The binder covers one face of a β-sheet, and an adjoining loop, on a DOMON-like domain-containing protein from Sphingomonadales. This surface mixes exposed aromatic rings with serines and charged side chains.

Target sequence: MHALVAHPDTPAKAVESVGVQLARGGPRELWLEFHVRSSGALLLPEEKAPVRAGGLWQTTCFELFVQPEGAEQYWELNFSPSFEWAAYRFDRYREGMRALPFRDPEIWISSADKHFFLSIEALPELPASNLRLGASAVIEENDGTKSFWALGHPPGKPDFHHKDCFALQLPAAELS

The binder is a nanobody, starting from: EVQLVESGGGLVQAGGSLRLSCVASGINIGDDFMAWYRQPPGNERDWVATIRGDRKSLADSVKGRFTVSRDNAKNTLYLQMNSLEPEDTATYYCWDENNEIWGQGTLVTVSS

Folding the sequences together gives this model.
């Protein structure tokens, strides 16, 4: 489990921890699971048909950033508890944004005791090369508290696009 | 009617191994999202492992030592616990999402 850290300017109230686990399921495929431990209720968006949508980060939303090692370009993937999702490509830090053609991710949500789980069983179409990954979450609590979680944070305001957040290494798939 | 029953707990020395079983009755566990939780003495119940289909996730404190699996022919979820440490002492519970049920728990005591 890789621990995410709440941005110091956006402390959580009842959320105790946020973590992510991931593994390749195939050369261009990733299994991904976010775990939220909270003593209080999370505010979850209403469940909907699993379609592409914008603005998901405005409430509880989980994100994966994918950058091929040595590249300036990167992808932003957003996953909502509503089952809505988004995928974008950037040419470089916050520049050249455009929709990324992407197959519908299969999103699962579950809750048990103090844990909320969001899983993507087979996130497809990843580059097979060595990757840097950023895992992040926007968590809204039932009282309106909103916290921003990432593997690391640059100085200043929350900024999930910053390279300091891309702290996970995913080795190239073995012999494709 | 619907029931999960854990077994296989007991007293074991540090470095030892145990296999816990969670037998379901009244349902088929199939590919359900299921979990193992544990409650150490004097502490809150906390997550140990999850499984859905073939996808498995383990808490960092047990990763590399514990394995979660299921046998659909026996309608049973397993937790294989190796290299046990005193900190693993707890009551272990299984949980099934689709039916929103918990087992009654099985006690594991690891002595030094």
């Amino acid at each position: 489990m890789h621990a995410l850290v709440a941005h110091p300017d956006t402390p959580a109230k009842a959320v105790e921890s946020v973590g992510v686990q991931l593994a390749r399921g195939g050369p261009r495929e990733l299994w991904l699971e976010f775990h939220v431990r909270s003593s209080g209720a999370l505010l979850l968006p209403e469940e909907k048909a699993p379609v592409r949508a914008g603005g998901l980060w405005q409430t509880t939303c989980f994100e994966l950033f994918v950058q091929p090692e040595g590249a300036e370009q990167y992808w932003e993937l957003n996953f909502s508890p509503s089952f809505e999702w988004a995928a974008y490509r950037f040419d470089r830090y916050r520049e050249g944004m455009r929709a990324l053609p992407f197959r519908d991710p299969e999103i699962w949500i579950s809750s048990a005791d103090k844990h909320f789980f969001l899983s993507i069983e087979a996130l497809p179409e990843l580059p097979a090369s060595n990757l840097r990954l950023g895992a992040s979450a926007v968590i809204e609590e039932n009282d309106g508290t909103k916290s921003f979680w990432a593997l690391g944070h640059p100085p200043g305001k929350p900024d999930f696009h910053h390279k300091d957040c891309f702290a996970l290494q995913l080795p190239a798939a073995e012999l494709s | 009617e619907v029931q999960l029953v854990e077994s296989g707990g007991g007293l074991v020395q540090a470095g030892g191994s145990l296999r816990l079983s969670c037998v379901a009755s009244g349902i088929n566990i199939g590919d359900d999202f299921m979990a193992w939780y544990r409650q150490p003495p004097g502490n809150e119940r906390d997550w140990v492992a999850t499984i859905r289909g073939d996808r498995k996730s383990l808490a960092d404190s047990v990763k590399g030592r514990f394995t979660v699996s299921r046998d659909n022919a026996k309608n049973t979820l397993y937790l294989q616990m190796n290299s046990l440490e005193p900190e693993d002492t707890a009551t272990y519970y299984c949980w099934d999402e689709n039916n929103e049920i918990w087992g009654q728990g099985t006690l594991v005591t690891v002595s030094s």

All structures and binding effects here are predictions, and none has been measured. Numbering is sequential along each chain rather than by an antibody scheme. Mutations are always in the binder, and each variant is built on and compared with the reference, the best design so far.

## Variant 1

What follows from mutating phenylalanine 33 to isoleucine, threonine 50 to asparagine and tryptophan 95 to methionine?

Result: The variant is far inferior by the score. In the reference, binder Phe33 and Thr50 lie against target Phe117, and binder Trp95 covers target Ser111 and Ala112. Shrinking two aromatics may cost packing, but the variant cannot be placed reliably, and no mutation can be singled out.

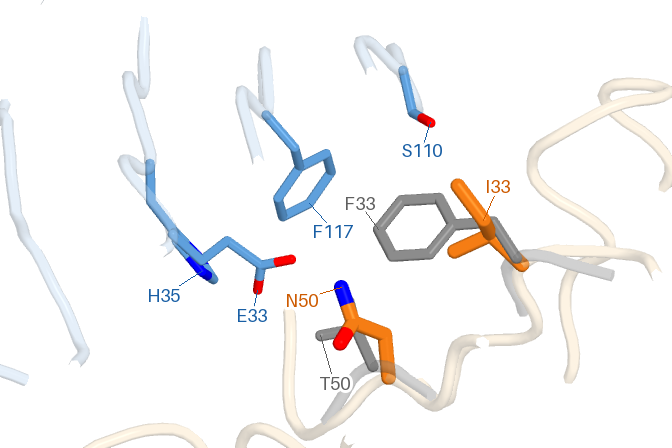
Phenylalanine 33 to isoleucine and threonine 50 to asparagine are overlaid on the reference pose, with old side chains gray, new ones orange and target residues, including Ser110 and Phe117, blue. Throughout, dashed lines are the polar contacts of just the one model drawn; the text goes by what most predictions agree on, which may be fewer bonds.

## Variant 2

How does phenylalanine 33 to serine fare alone?

Result: By the score, it is far inferior. Binder Phe33 rests on target Ser110 and Phe117. Serine is probably too small and polar to fill that space, and no dependable binding mode emerges.

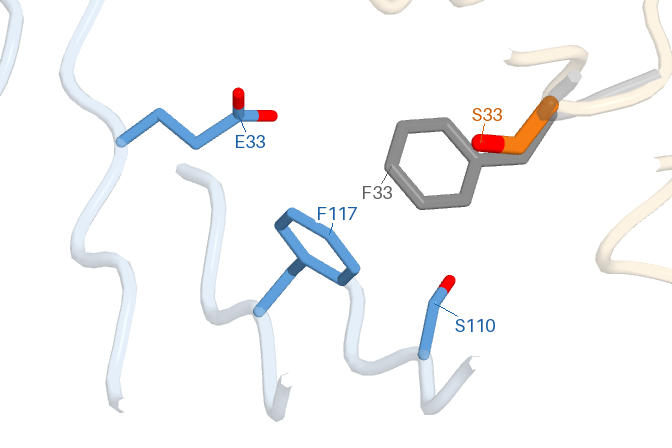
Phenylalanine 33 to serine is overlaid on the reference pose near target Ser110 and Phe117.

## Variant 3

What about arginine 55 to glutamine with leucine 58 to tyrosine, both in CDR2?

Result: This pair is far inferior by the score. Binder Arg55 lies along target Trp31 and Glu121, while binder Leu58 only grazes target Gln21. Losing a positive charge near the glutamate may hurt, though the new contacts are uncertain.

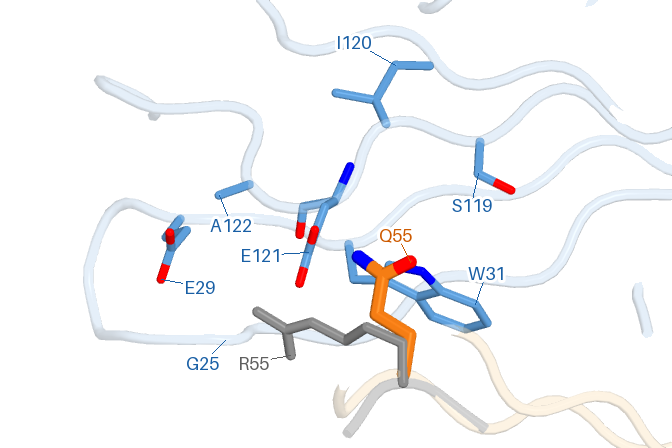
Arginine 55 to glutamine is overlaid on the reference pose near target Trp31 and Glu121.

## Variant 4

How do arginine 55 to glycine and glutamate 97 to aspartate compare with the reference?

Result: The variant is superior by the score, and both mutations carry forward. Binder Gly55 trades side-chain packing for a backbone hydrogen bond to target Glu121. In CDR3, Asp97 keeps the hydrogen bond to target Ser110 and adds one to the Ser111 backbone, suggesting that the shorter acid suits this strand. Binder Phe33 gains packing with target Trp108 and Ile109, although binder Tyr37 and Ser57 each lose a hydrogen bond.

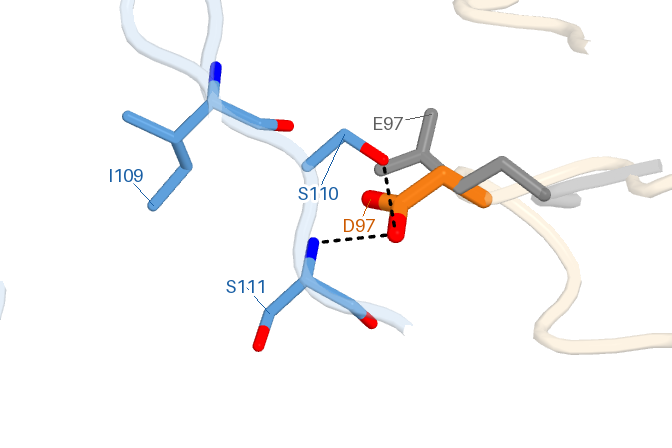
Glutamate 97 to aspartate is shown beside target Ile109, Ser110 and Ser111.

## Variant 5

What happens with threonine 50 to lysine, glycine 53 to phenylalanine and serine 57 to arginine?

Result: Together they are far inferior by the score. All three original residues are small, and binder Ser57 touches target Trp31 and hydrogen-bonds to target Glu33. Larger replacements may crowd the sheet, but there is no trustworthy structure to confirm it.

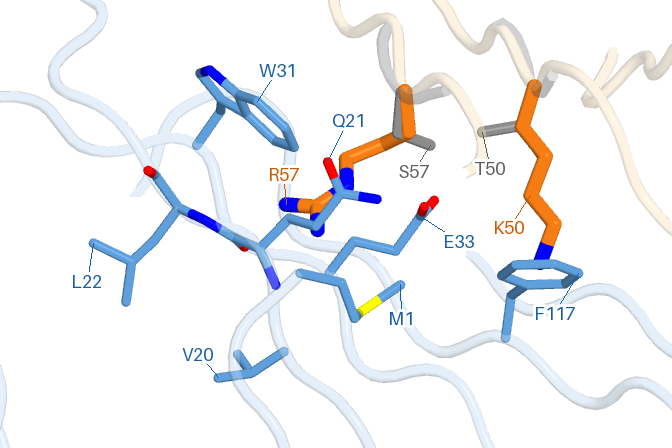
Serine 57 to arginine and threonine 50 to lysine are overlaid on the reference pose near target Trp31, Glu33 and Phe117.

## Variant 6

What is the effect of arginine 52 to glutamate with aspartate 54 to threonine?

Result: By the score, the variant is far inferior. Binder Arg52 forms a salt bridge with target Glu33 and contacts target Trp31, Trp108 and Ser119. The variant's placement is unresolved, but charge reversal plausibly outweighs any relief from removing binder Asp54's charge beside target Glu121.

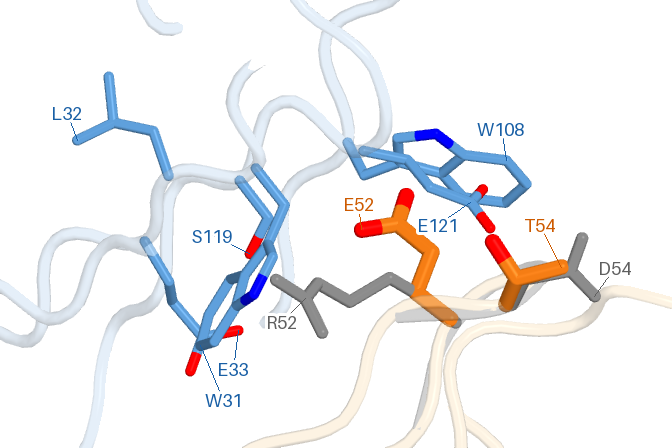
Arginine 52 to glutamate and aspartate 54 to threonine are overlaid on the reference pose near target Glu33, Trp108 and Glu121.

## Variant 7

Where do glycine 55 to aspartate and serine 57 to lysine leave the design?

Result: They leave it far inferior by the score, with no settled binding mode. Binder Asp55 would put negative charge beside target Glu121, and lysine may be too long to replace the serine's hydrogen bond to target Glu33.

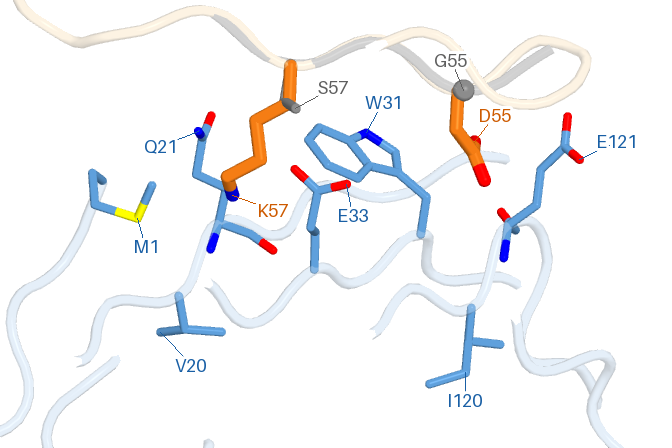
Serine 57 to lysine and glycine 55 to aspartate are overlaid on the reference pose near target Trp31, Glu33 and Glu121.

## Variant 8

What comes of methionine 34 to leucine, arginine 52 to lysine and glycine 55 to lysine?

Result: Superior by the score, this variant becomes the reference. Binder Lys52 stays against target Trp108, and the salt bridge moves from target Glu33 to Glu121. Binder Lys55 lies along target Trp31 and Glu121, while binder Leu34, like the methionine, makes no consistent contact. Two lysines near one glutamate may compensate for packing lost at binder Phe33 and Thr50.

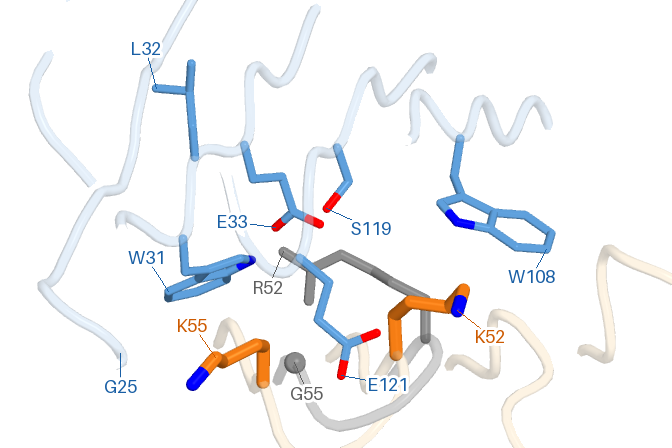
Arginine 52 to lysine and glycine 55 to lysine are shown with target Trp31, Glu33, Trp108 and Glu121.

## Variant 9

What does threonine 50 to histidine do alone?

Result: It is far superior by the score and is kept. The threonine only brushes target Glu33 and Phe117, whereas binder His50 hydrogen-bonds to the first and packs against the second. A polar ring appears well suited to a site with a carboxylate beside an aromatic. Binder Phe33 and Asn98 also gain contact with target Trp108.

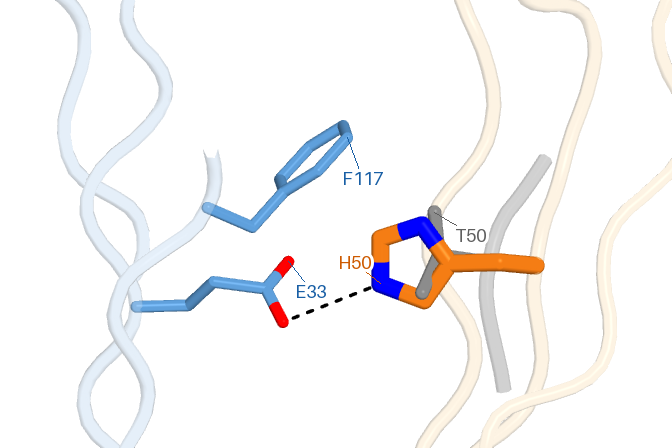
Threonine 50 to histidine is shown with target Glu33 and Phe117.

## Variant 10

How do phenylalanine 33 to isoleucine, lysine 52 to methionine and glycine 53 to alanine fare?

Result: The combination is superior by the score, and all three carry forward. Binder Ile33 retains contact with target Trp108 and Ser110 but leaves Phe117. Binder Met52 gives up the salt bridge and lies on target Trp108 and Ser119, while binder Ala53 reaches target Trp108 and Glu121. Nonpolar packing around the tryptophan may repay the lost charge pair. Isoleucine, also present in variant 1, is evidently tolerated in this setting.

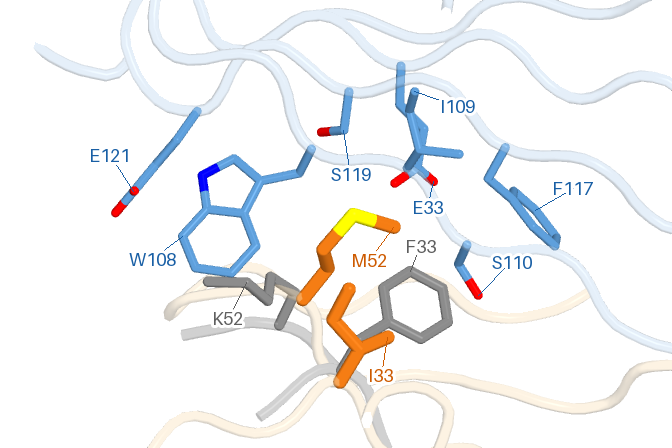
Phenylalanine 33 to isoleucine and lysine 52 to methionine are shown with target Trp108, Ser110, Phe117 and Ser119.

## Variant 11

What follows from histidine 50 to threonine, methionine 52 to isoleucine and lysine 55 to glutamine?

Result: This set is far inferior by the score and yields no reliable complex. Removing the histidine's contacts with target Glu33 and Phe117 is a likely cause, given variant 9. A branched side chain beside target Trp108 and lost charge near target Glu121 may contribute.

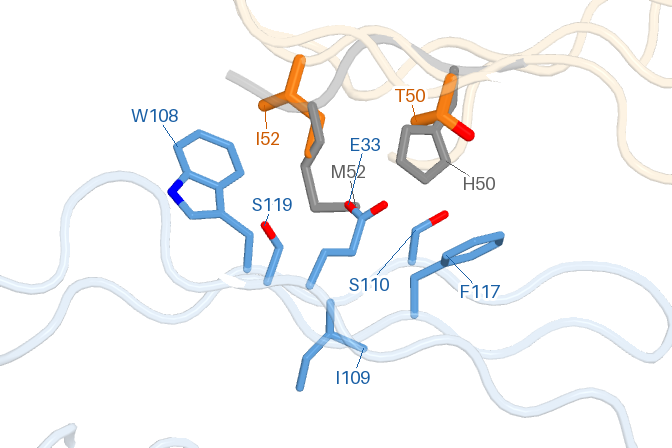
Methionine 52 to isoleucine and histidine 50 to threonine are overlaid on the reference pose near target Glu33, Trp108 and Phe117.

## Variant 12

What about alanine 53 to phenylalanine, serine 57 to glutamine and aspartate 97 to glutamine?

Result: By the score, the variant is inferior. Binder Phe53 and Gln97 preserve their predecessors' contacts. Binder Gln57 still bonds to target Gln21 and now touches Trp31, but loses the hydrogen bond to target Glu33. That may matter, as may binder Ile33 parting from target Ser110.

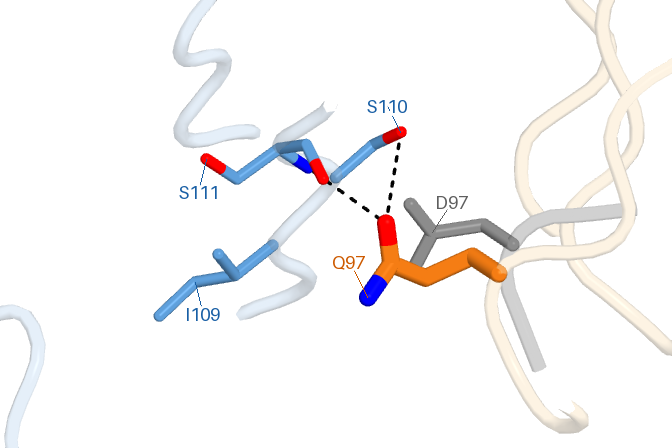
Aspartate 97 to glutamine is shown beside target Ile109, Ser110 and Ser111.

## Variant 13

What happens with alanine 53 to aspartate and serine 57 to aspartate?

Result: The pair is far inferior by the score. Binder Ala53 touches target Glu121, and binder Ser57 bonds to target Glu33, so each new carboxylate would face another. Repulsion is plausible, although the variant's position is uncertain.

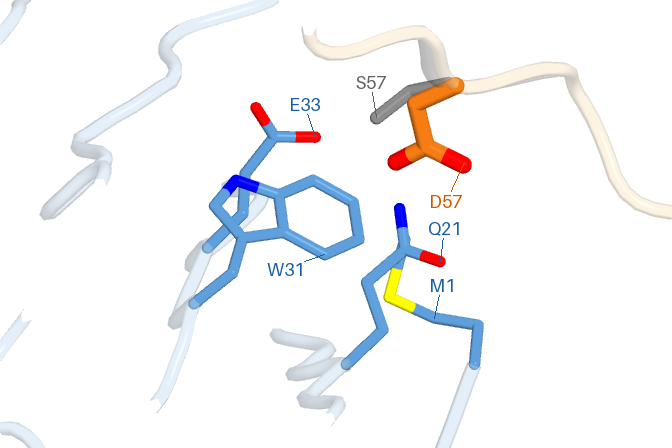
Serine 57 to aspartate is overlaid on the reference pose near target Gln21, Trp31 and Glu33.

## Variant 14

How does the design respond to lysine 56 to arginine, serine 57 to leucine and tryptophan 95 to tyrosine?

Result: It is inferior by the score. Binder Leu57 rests against target Trp31 and Glu33 but cannot make serine's hydrogen bonds to target Gln21 and Glu33, which may explain the decline. Binder Tyr95 keeps the contact with target Ala112, and position 56 has little contact either way.

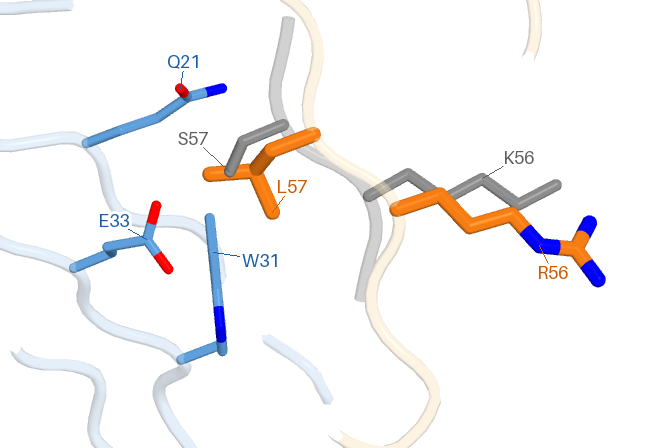
Serine 57 to leucine and lysine 56 to arginine are shown with target Gln21, Trp31 and Glu33.

## Variant 15

What comes of aspartate 31 to phenylalanine, methionine 52 to asparagine and alanine 53 to asparagine?

Result: The variant is inferior to the reference by the score. Binder Asn52 only skims the surface, and binder Asn53 gains a hydrogen bond to target Glu121 but leaves Trp108. Binder Phe31 finds no lasting partner. Reduced nonpolar cover on target Trp108 is the likely cost.

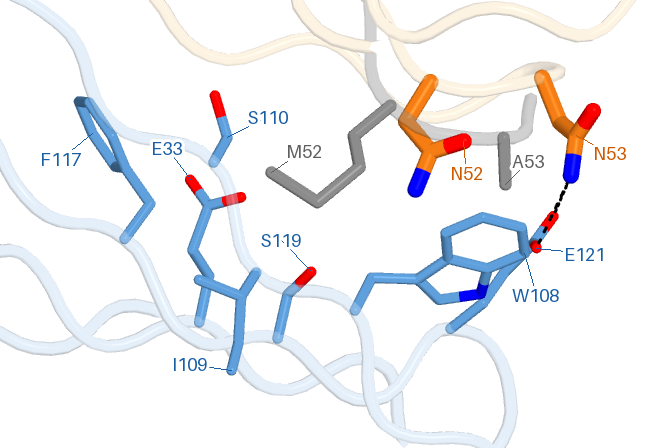
Methionine 52 to asparagine and alanine 53 to asparagine are shown with target Trp108, Ser119 and Glu121.

## What this target wants

The best design is variant 10, far superior to the start by the score: EVQLVESGGGLVQAGGSLRLSCVASGINIGDDILAWYRQPPGNERDWVAHIMADKKSLADSVKGRFTVSRDNAKNTLYLQMNSLEPEDTATYYCWDDNNEIWGQGTLVTVSS

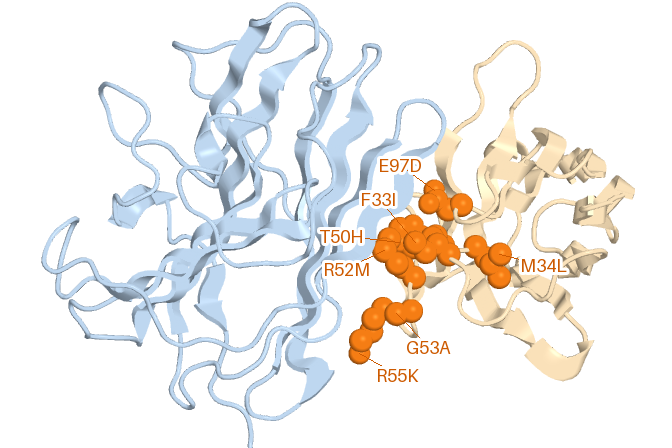
The final complex is shown with the target pale blue, the binder pale orange and side chains that differ from the start as orange spheres.

The predictions favor histidine at binder position 50, spanning target Glu33 and Phe117, and this is the only gain isolated to one mutation. Combined mutations support nonpolar residues at 33, 52 and 53 around target Trp108, lysine at 55 along target Trp31 and Glu121, a small hydrogen-bonding serine at 57, and aspartate at 97 against target Ser110 and Ser111.

Unchanged residues complete the modelled interface. Binder Glu44, Arg45 and Asp46 form salt bridges with target Lys114, Asp113 and Arg37, respectively. Binder aromatics Tyr37, Trp47, Trp95 and Trp102 cover the target around Ala112, His115 and Phe117, though only Trp95 is varied here.

The predictions disfavor serine at binder position 33. Less directly, they argue against new acids facing target Glu33 or Glu121, bulky residues at 57, and short polar replacements at 52 and 53.